Engineer: The starting design is a 76-residue minibinder against an epoxide hydrolase from Mycobacteriales.

Target sequence: MTELTGTAVANTRTVETFLNALMDADYETADASLDDNLVYENVGLPTIHGRTRAMKLFRRMDGRAGFEVKIHRIAADGAAVLTERSDALIMGPLRLQFWVCGVFEVHNGRITLWRDYFDFFDMTKALLRGVAALVLPSLKASF

Starting binder: EEAEETVAELRERAEEAFQEQAEEMREEGEEYAKDNGDDGAEIIVEIIIEIGYPAFQEIFNFFFGDDVLELYEDDD

A model of the two together, with the target as the first chain:
């Protein structure tokens, strides 16, 4: 009996591999995890269509910025993979850390959708916290 | 073109959000100074905002600057 959880486990591993690849600046593994027709969406911001365009954006971080992620919860529902995460952008001494919930869709071992939900006010608050930590290091956010 | 207009609207919204968060931080600093008889928190808050605004602009341009606008163009 083939259980549906086997595909669900594989889909969560695909998402984890992709996010860890971005965190490790392993853009070749990240690229290989994405479908050619990826939809990369940050709700409230313009959408990026296509793996090539998305990877061009991600590769801008190479040598300039870091990406850290802590996955608090991850669960698959068929092709959909839901995540509750803390993400951080690291730009020099500045750490911009925020909560995000996101959904991925995985088909044939490749991510076809990445949609993150977060709020501009959360982002500007995270920015000001990151700057405050430069002035008062005891305020630095961490996982 | 269309990406430029969308990014211009996004910048305006992001500017508004930054200013709202900065003002909230100023209000917190004012309340702290009033409660403790010390304006040190107000001074620190202004330094944070003064550093934070150029950092906000730099991060925004990293993701939405002119050199990456084409990544967001919709050709449907």
């Amino acid at each position: 009996m083939t259980e549906l959880t086997g595909t669900a486990v594989a889909n969560t591993r695909t998402v984890e591999t992709f996010l860890n690849a971005l965190m490790d600046a392993d853009y070749e593994t990240a690229d290989a995890s994405l479908d050619d027709n990826l939809v990369y969406e940050n709700v409230g911001l313009p959408t990026i269509h296509g793996r090539t365009r998305a990877m061009k954006l991600f590769r801008r971080m190479d040598g300039r910025a870091g990406f850290e992620v802590k996955i608090h919860r991850i669960a698959a529902d068929g092709a959909a993979v839901l995540t509750e995460r803390s993400d951080a952008l690291i730009m020099g001494p500045l750490r911009l850390q925020f909560w995000v919930c996101g959904v991925f869709e995985v088909h044939n071992g490749r991510i076809t959708l990445w949609r993150d939900y977060f709020d501009f006010f959360d982002m500007t608050k995270a920015l000001l916290r990151g700057v405050a930590a430069l002035v008062l290091p005891s305020l630095k956010a961490s996982f | 073109e269309e990406a430029e207009e969308t990014v211009a609207e996004l910048r305006e919204r992001a500017e508004e959000a930054f200013q709202e968060q900065a003002e909230e931080m100023r209000e917190e600093g004012e309340e702290y100074a009033k409660d403790n008889g010390d304006d040190g928190a107000e001074i620190i808050v202004e330094i944070i905002i003064e550093i934070g605004y150029p950092a906000f602009q730099e991060i925004f341009n990293f993701f939405f600057g002119d050199d990456v606008l084409e990544l967001y163009e919709d050709d449907d």

How does it sit?

Analyst: All structures and outcomes here are computed predictions, not measurements. Binder helix 1 runs from the target's L45/P46 loop along target F120, F121, T124, L127 and L128. Helix 2 covers more nonpolar surface, including target V131, M91 and L89, and ends in three phenylalanines, F62 to F64. The binder's acidic tail then forms salt bridges with target R53, K56 and R60, while its L71 and Y72 rest against target L57 and P46, respectively.

Engineer: Weaker or stronger: the binder with Q21E/I48D?

Analyst: Much weaker, by prediction. Binder Q21 lies against target F121 and T124, and binder I48 against target V131 and A132. The variant has no reliable placement. Both replacements bring negative charge to largely nonpolar surface, where shedding water is probably costly. The starting design remains the parent, the best so far.

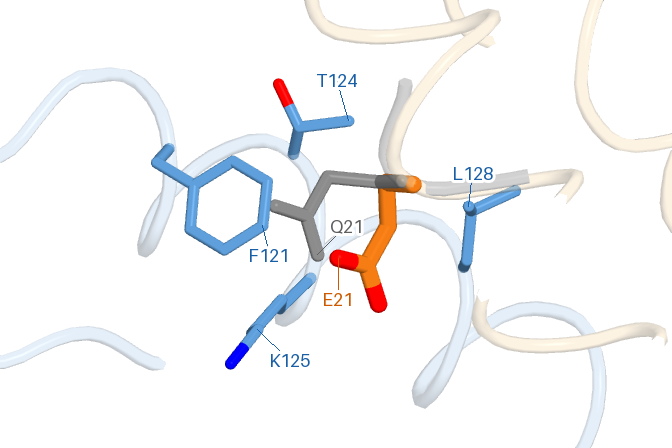
Q21E near target F121, T124, K125 and L128, with the old side chain gray, the new one orange and target residues blue. Dashes in these pictures mark polar contacts in a single prediction; the text follows the consensus of the predictions, so the two can differ.

Engineer: Judge the L71Y/Y72T variant: does binding climb, drop or hold?

Analyst: It's predicted to drop steeply. In the parent, L71 nestles among target R53, K56 and L57, and Y72 covers target P46 and I48. The variant's position is too uncertain to assign contacts. Enlarging one side chain and shrinking the other may spoil the tail's fit.

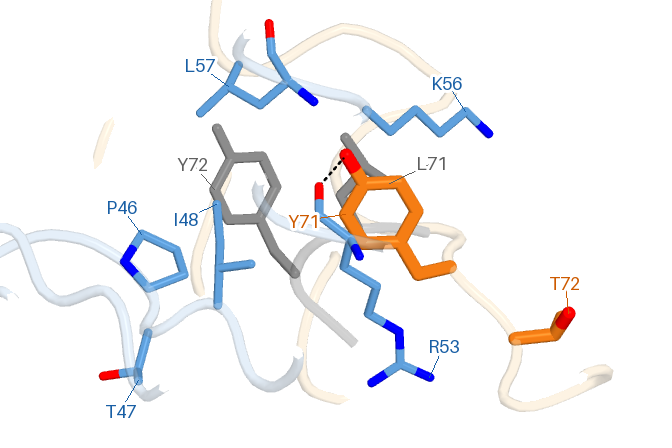
L71Y/Y72T beside target P46, I48, R53, K56 and L57.

Engineer: Does I44V/D67E improve binding, or is it a liability?

Analyst: Neither; it's modelled as neutral, and the parent stays. Binder position 44 goes from no stable contact to grazing target V135. Glutamate at 67 keeps the salt bridge to target R60, whose long, flexible side chain can plausibly accommodate either acid.

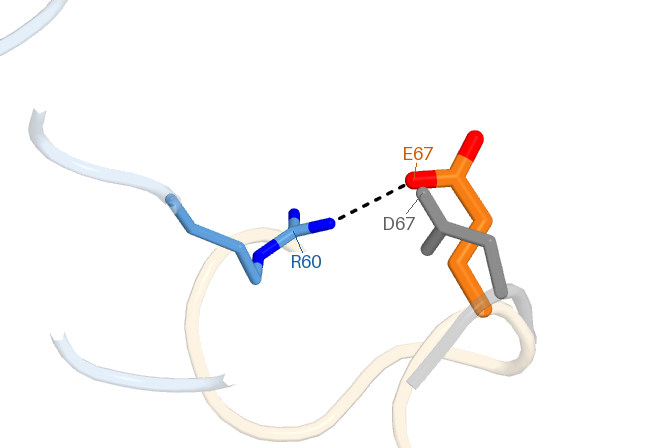
D67E beside target R60.

Engineer: If we introduce A17P/I59Q, should we expect the binder to improve?

Analyst: No, expect a large decline. The parent sets A17 against target F121 and I59 against target M91, whereas the variant finds no dependable pose. Proline can disrupt a helix, and glutamine is a polar partner for methionine, so either could be responsible.

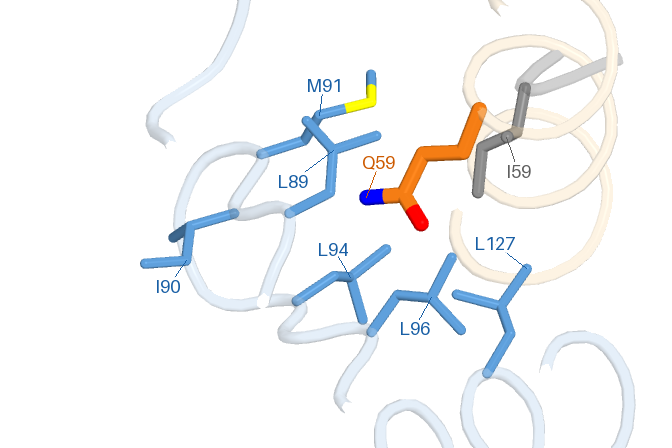
I59Q among target L89, M91, L94, L96 and L127.

Engineer: Evaluate D67E/V68M/Y72Q against the parent.

Analyst: It probably underperforms by a wide margin. Binder D67 and V68 normally meet target R60, and Y72 meets target P46 and I48, but this variant cannot be placed with confidence. Since D67E is tolerated alongside I44V, suspicion falls on the longer side chain at 68 or the lost ring at 72.

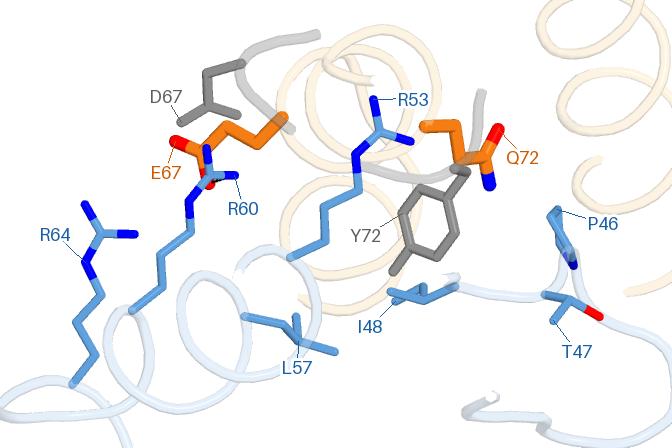
D67E/Y72Q with target P46, I48, R53 and R60.

Engineer: In short, what is the expected effect of L10F/R13G?

Analyst: Essentially none is expected, so the parent stands. Phenylalanine keeps leucine's contacts with target L45 and F120 and adds target F118. Binder A3, T6 and V7 also gain contacts on the target's L45/P46 loop. Position 13 goes from skimming target G44 and F120 to skimming only F120. Glycine's poor helix propensity may offset the extra packing.

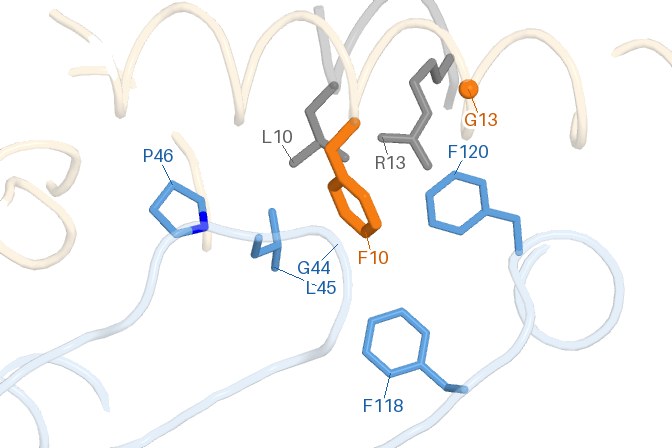
L10F/R13G near target G44, L45, F118 and F120.

Engineer: Is the binder weaker or stronger with F18Y/Q21A?

Analyst: Stronger in the prediction, and this becomes the parent. The ring at 18 stays on target L128 and trades target L127 for T124. Alanine at 21 keeps target F121 and T124 and adds K125. Binder A14 now meets target F120, and binder E24 forms a salt bridge with target K125. A small, helix-friendly alanine may let the helix settle closer, though the two replacements aren't separated here.

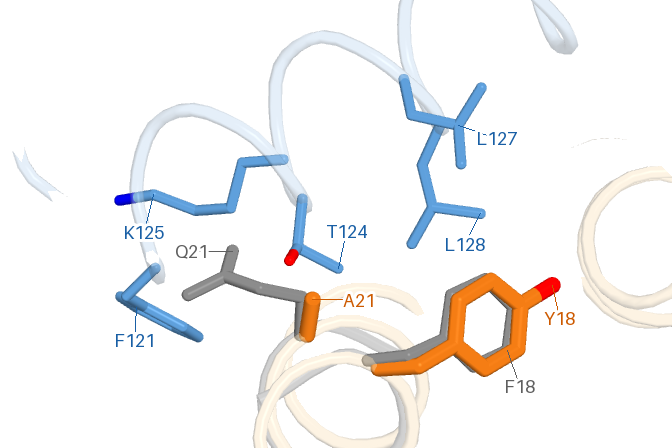
F18Y/Q21A against target F121, T124, K125, L127 and L128.

Engineer: Judge A14F/F56V: what happens to binding?

Analyst: Predicted binding drops. Binder position 14 still touches target F120, and 56 still touches target L127. However, binder Y18 and A21 lose target T124, and binder D75 no longer lies against target R53. The bulky ring may lift helix 1, or valine may fill its space less well than phenylalanine.

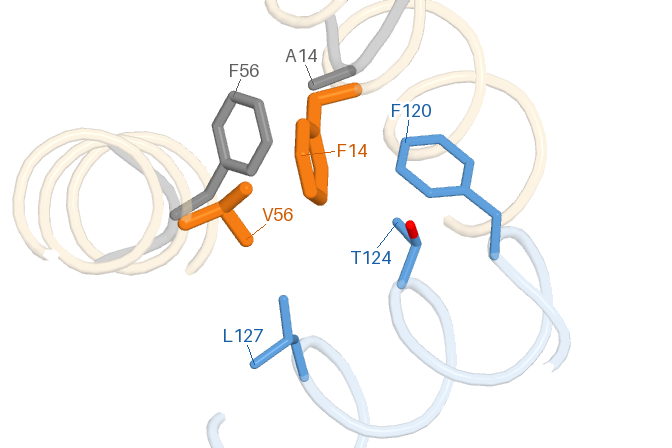
A14F/F56V with target F120, T124 and L127.

Engineer: Is T6E/Y18F/D75N an improvement or a liability?

Analyst: It improves computed binding, and all three replacements carry forward. Position 6 stays on target P46. The restored F18 keeps target L128 but gives up T124, and N75 exchanges the salt bridge with target R53 for a hydrogen bond. Binder R13 gains a hydrogen bond to the backbone of target G44. These contacts don't single out a cause, but the tyrosine hydroxyl appears dispensable.

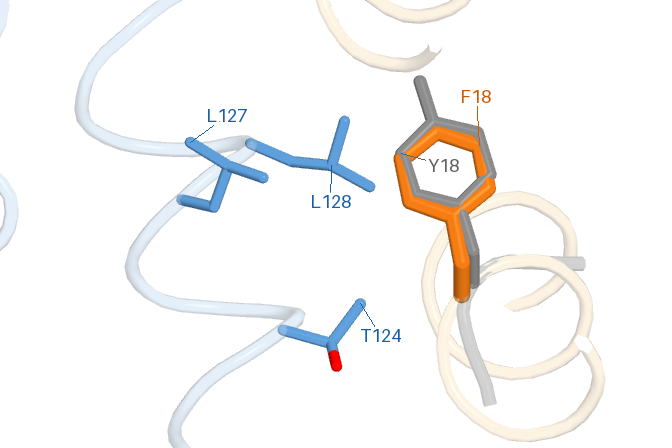
Y18F beside target T124, L127 and L128.

Engineer: With E6D/D67T, should we expect the binder to improve?

Analyst: No, expect a sharp decline. The parent's E6 touches target P46 and its D67 pairs with target R60; the variant has no trustworthy pose. Threonine cannot supply the charge that aspartate and glutamate share, and aspartate at 6 is shorter and less suited to a helix. Both may contribute.

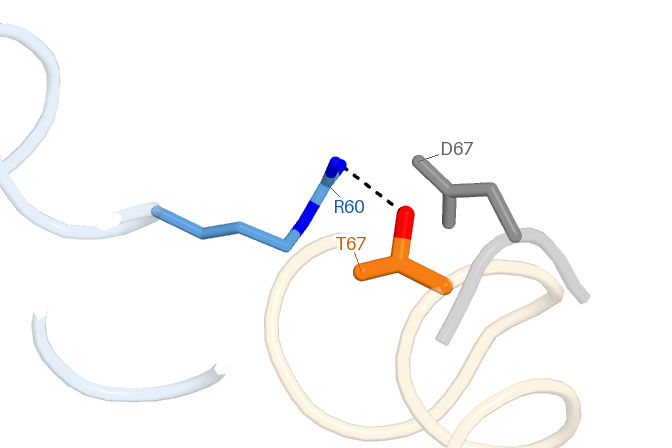
D67T beside target R60.

Engineer: How does A14Y/A21F/F63W compare with the parent?

Analyst: It's predicted to fall far short. Position 14 keeps target F120, position 21 trades target K125 for L128, and W63 adds target M61 to L57 and L89. Meanwhile binder R13, E20 and E24 lose their respective interactions with target G44, F121 and K125. The larger rings may make their own contacts while pushing neighbors out of reach.

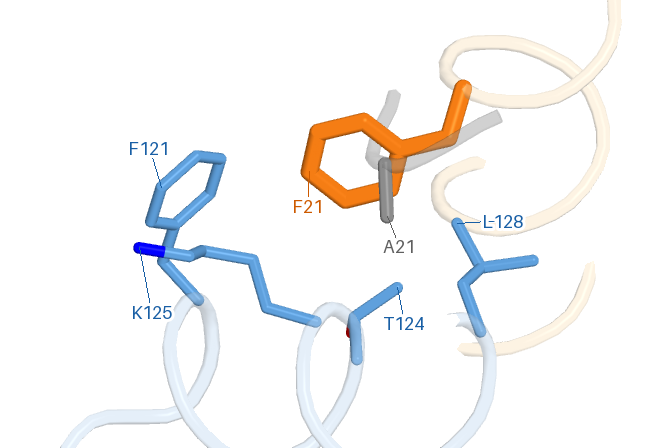
A21F among target F121, T124, K125 and L128.

Engineer: Briefly, what should R13Q/A17L do to binding?

Analyst: It's expected to enhance binding, giving a new parent. Alanine at 17 only brushes target F120, F121 and T124, while leucine sits firmly against both rings. That nonpolar fit plausibly outweighs the losses: Q13 lacks the hydrogen bond to target G44, binder L10 leaves target F120, and binder N75 stops leaning on target R53.

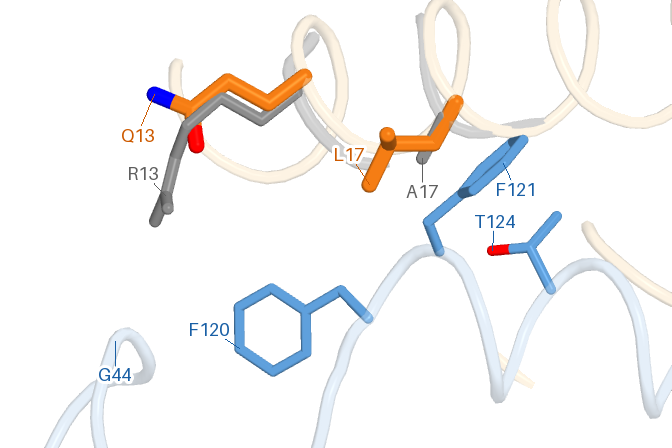
R13Q/A17L near target G44, F120, F121 and T124.

Engineer: Weaker or stronger with I47K/G65P?

Analyst: Far weaker, as modelled. Binder position 47 has no lasting target contact either way, and proline at 65 adds only a glancing touch on target R60. Yet binder F62 loses target M91, F63 loses target L57, and F64 loses target P46. Glycine just after helix 2 may permit a turn that proline cannot, although lysine's effect isn't excluded.

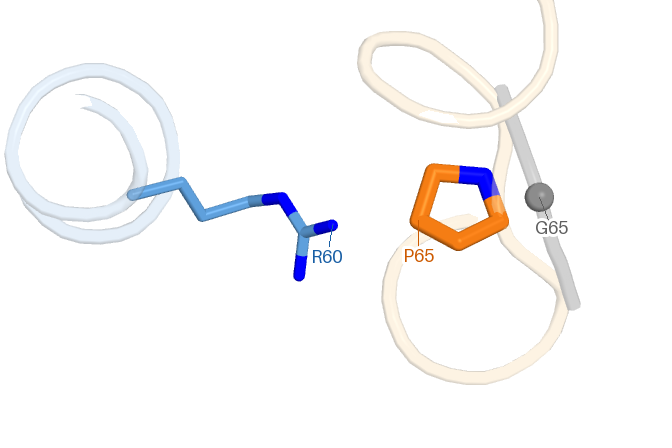
G65P near target R60.

Engineer: Judge the V68W/L71E variant: does binding change?

Analyst: Yes, a severe drop is predicted. The parent's V68 rests on target R60 and its L71 on target R53, K56 and L57, while the variant's placement is unresolved. Despite the nearby positive charges, position 71 probably needs to fit against nonpolar carbon. Tryptophan at 68 may also be too large.

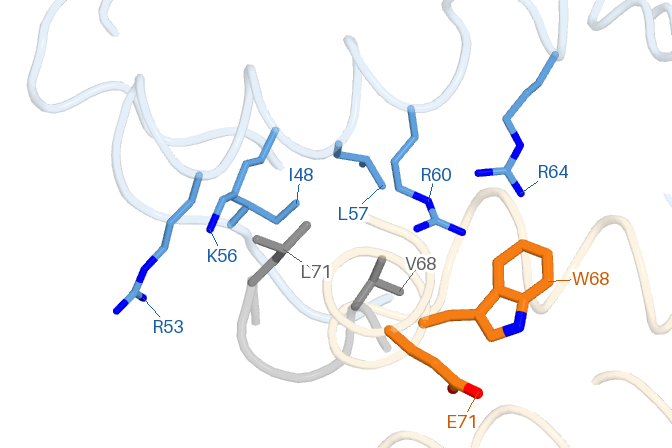
V68W/L71E, laid onto the parent's pose, with target R53, K56, L57 and R60.

Engineer: Does E24R/M25T/E70Q help binding or hurt it?

Analyst: It's a major predicted liability. The salt bridges from binder E24 to target K125 and binder E70 to target K56 disappear. Instead, R24 lies on target F121 and Q70 grazes target R53. Threonine at 25 scarcely reaches methionine's partner, target L128, and binder A21 loses target K125. Poorer charge matching and thinner packing are both plausible causes.

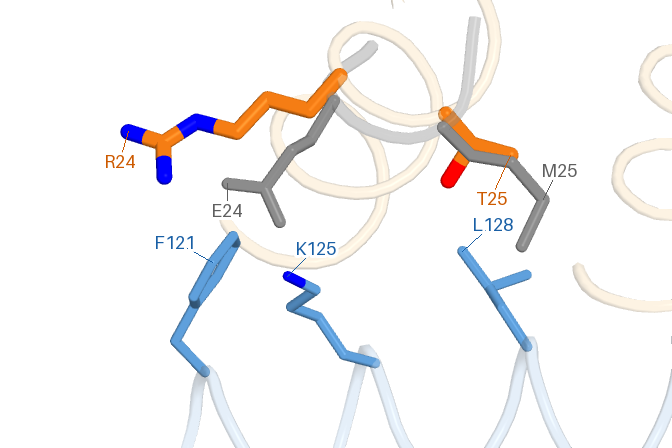
E24R/M25T with target F121, K125 and L128.

Engineer: If we introduce F62W/Y72L, is improvement expected?

Analyst: No, expect a substantial decline. W62 keeps the backbone hydrogen bond to target R60 but loses target M91, and L72 keeps target P46 but loses target I48. Binder F63 leaves target L57, and binder F64 leaves target L45 and P46. New hydrogen bonds from binder D74 and N75 to target R53 and T47 apparently cannot make up for the lost packing.

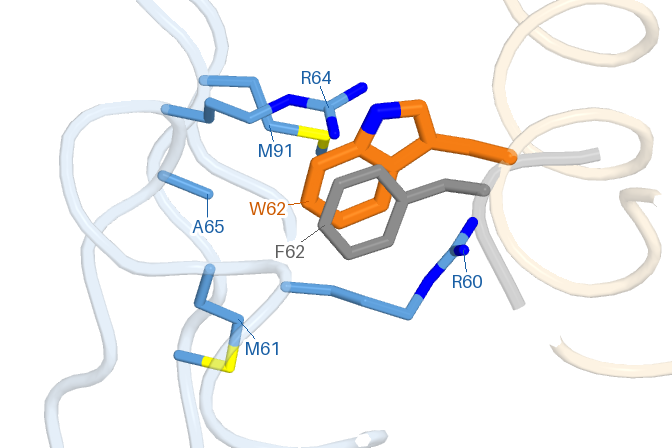
F62W among target R60, M61, R64 and M91.

Engineer: Evaluate A3I/A14I relative to the parent.

Analyst: It probably outperforms the parent, and takes its place. Neither alanine has a stable target contact in the parent. I3 now rests on target P46, while I14 lightly touches target T124. Binder L17 gains a backbone hydrogen bond to T124, though binder F56 loses target L127. Added nonpolar coverage may explain the gain, but neither isoleucine can be credited alone.

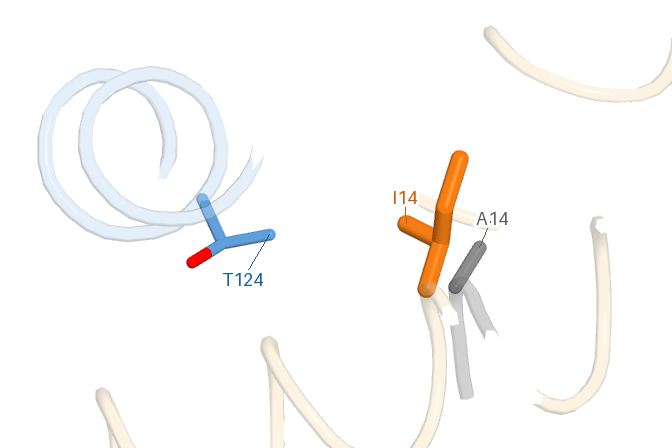
A14I beside target T124.

Engineer: For my report, what is the expected effect of L10I/I43A?

Analyst: No meaningful effect is expected, so neither is kept. Position 10 retains target L45 and adds P46, binder I14 reaches target F120, and binder position 43 stays off the interface. The contacts don't explain why the added packing brings no gain.

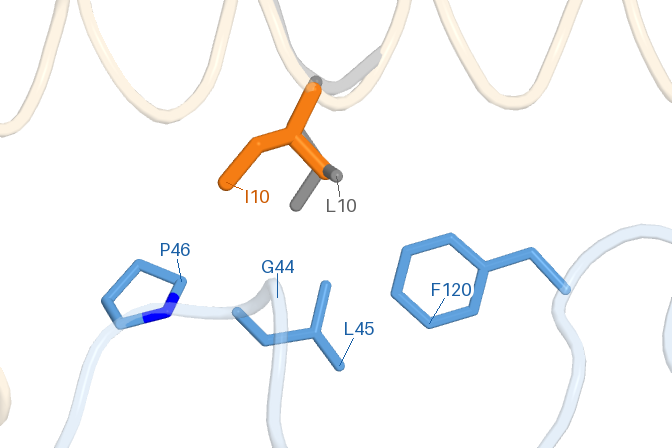
L10I near target G44, L45, P46 and F120.

Engineer: Which design is best overall?

Analyst: The one carrying A3I/T6E/R13Q/A14I/A17L/Q21A/D75N. Its predicted binding is far better than the starting design's, and its interface is modelled with confidence.

Final binder: EEIEEEVAELREQIEELFQEAAEEMREEGEEYAKDNGDDGAEIIVEIIIEIGYPAFQEIFNFFFGDDVLELYEDND

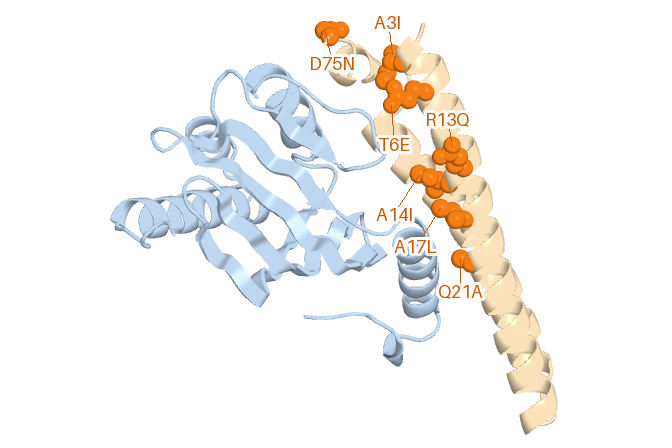
The final complex, with the target pale blue, the binder pale orange and side chains that differ from the start as orange spheres.

Engineer: What does this target want from a binder?

Analyst: The predictions favor a long, closely fitted nonpolar face with acidic support. Replacements come in groups, so preferences at single positions are inferences. On helix 1, they favor isoleucine at 3 for target P46, isoleucine at 14, leucine at 17 for target F120 and F121, and a small alanine at 21 by target T124 and K125. Binder F18 and M25 cover target L128, and position 10 appears to accept leucine, isoleucine or phenylalanine.

On helix 2, they favor nonpolar residues at binder 48, 51 and 59 for target V131, A132 and M91, plus the phenylalanines at 62 to 64. In the tail, they favor keeping G65, V68, L71 and Y72, with an acid at 67 facing target R60.

They argue against charged or polar replacements at binder 48, 59 and 71, aromatic bulk at 14 and 21, proline at 17 or 65, and tryptophan at 62, 63 or 68. They also disfavor variants that give up the ring at 72 or the acids at 24 and 70.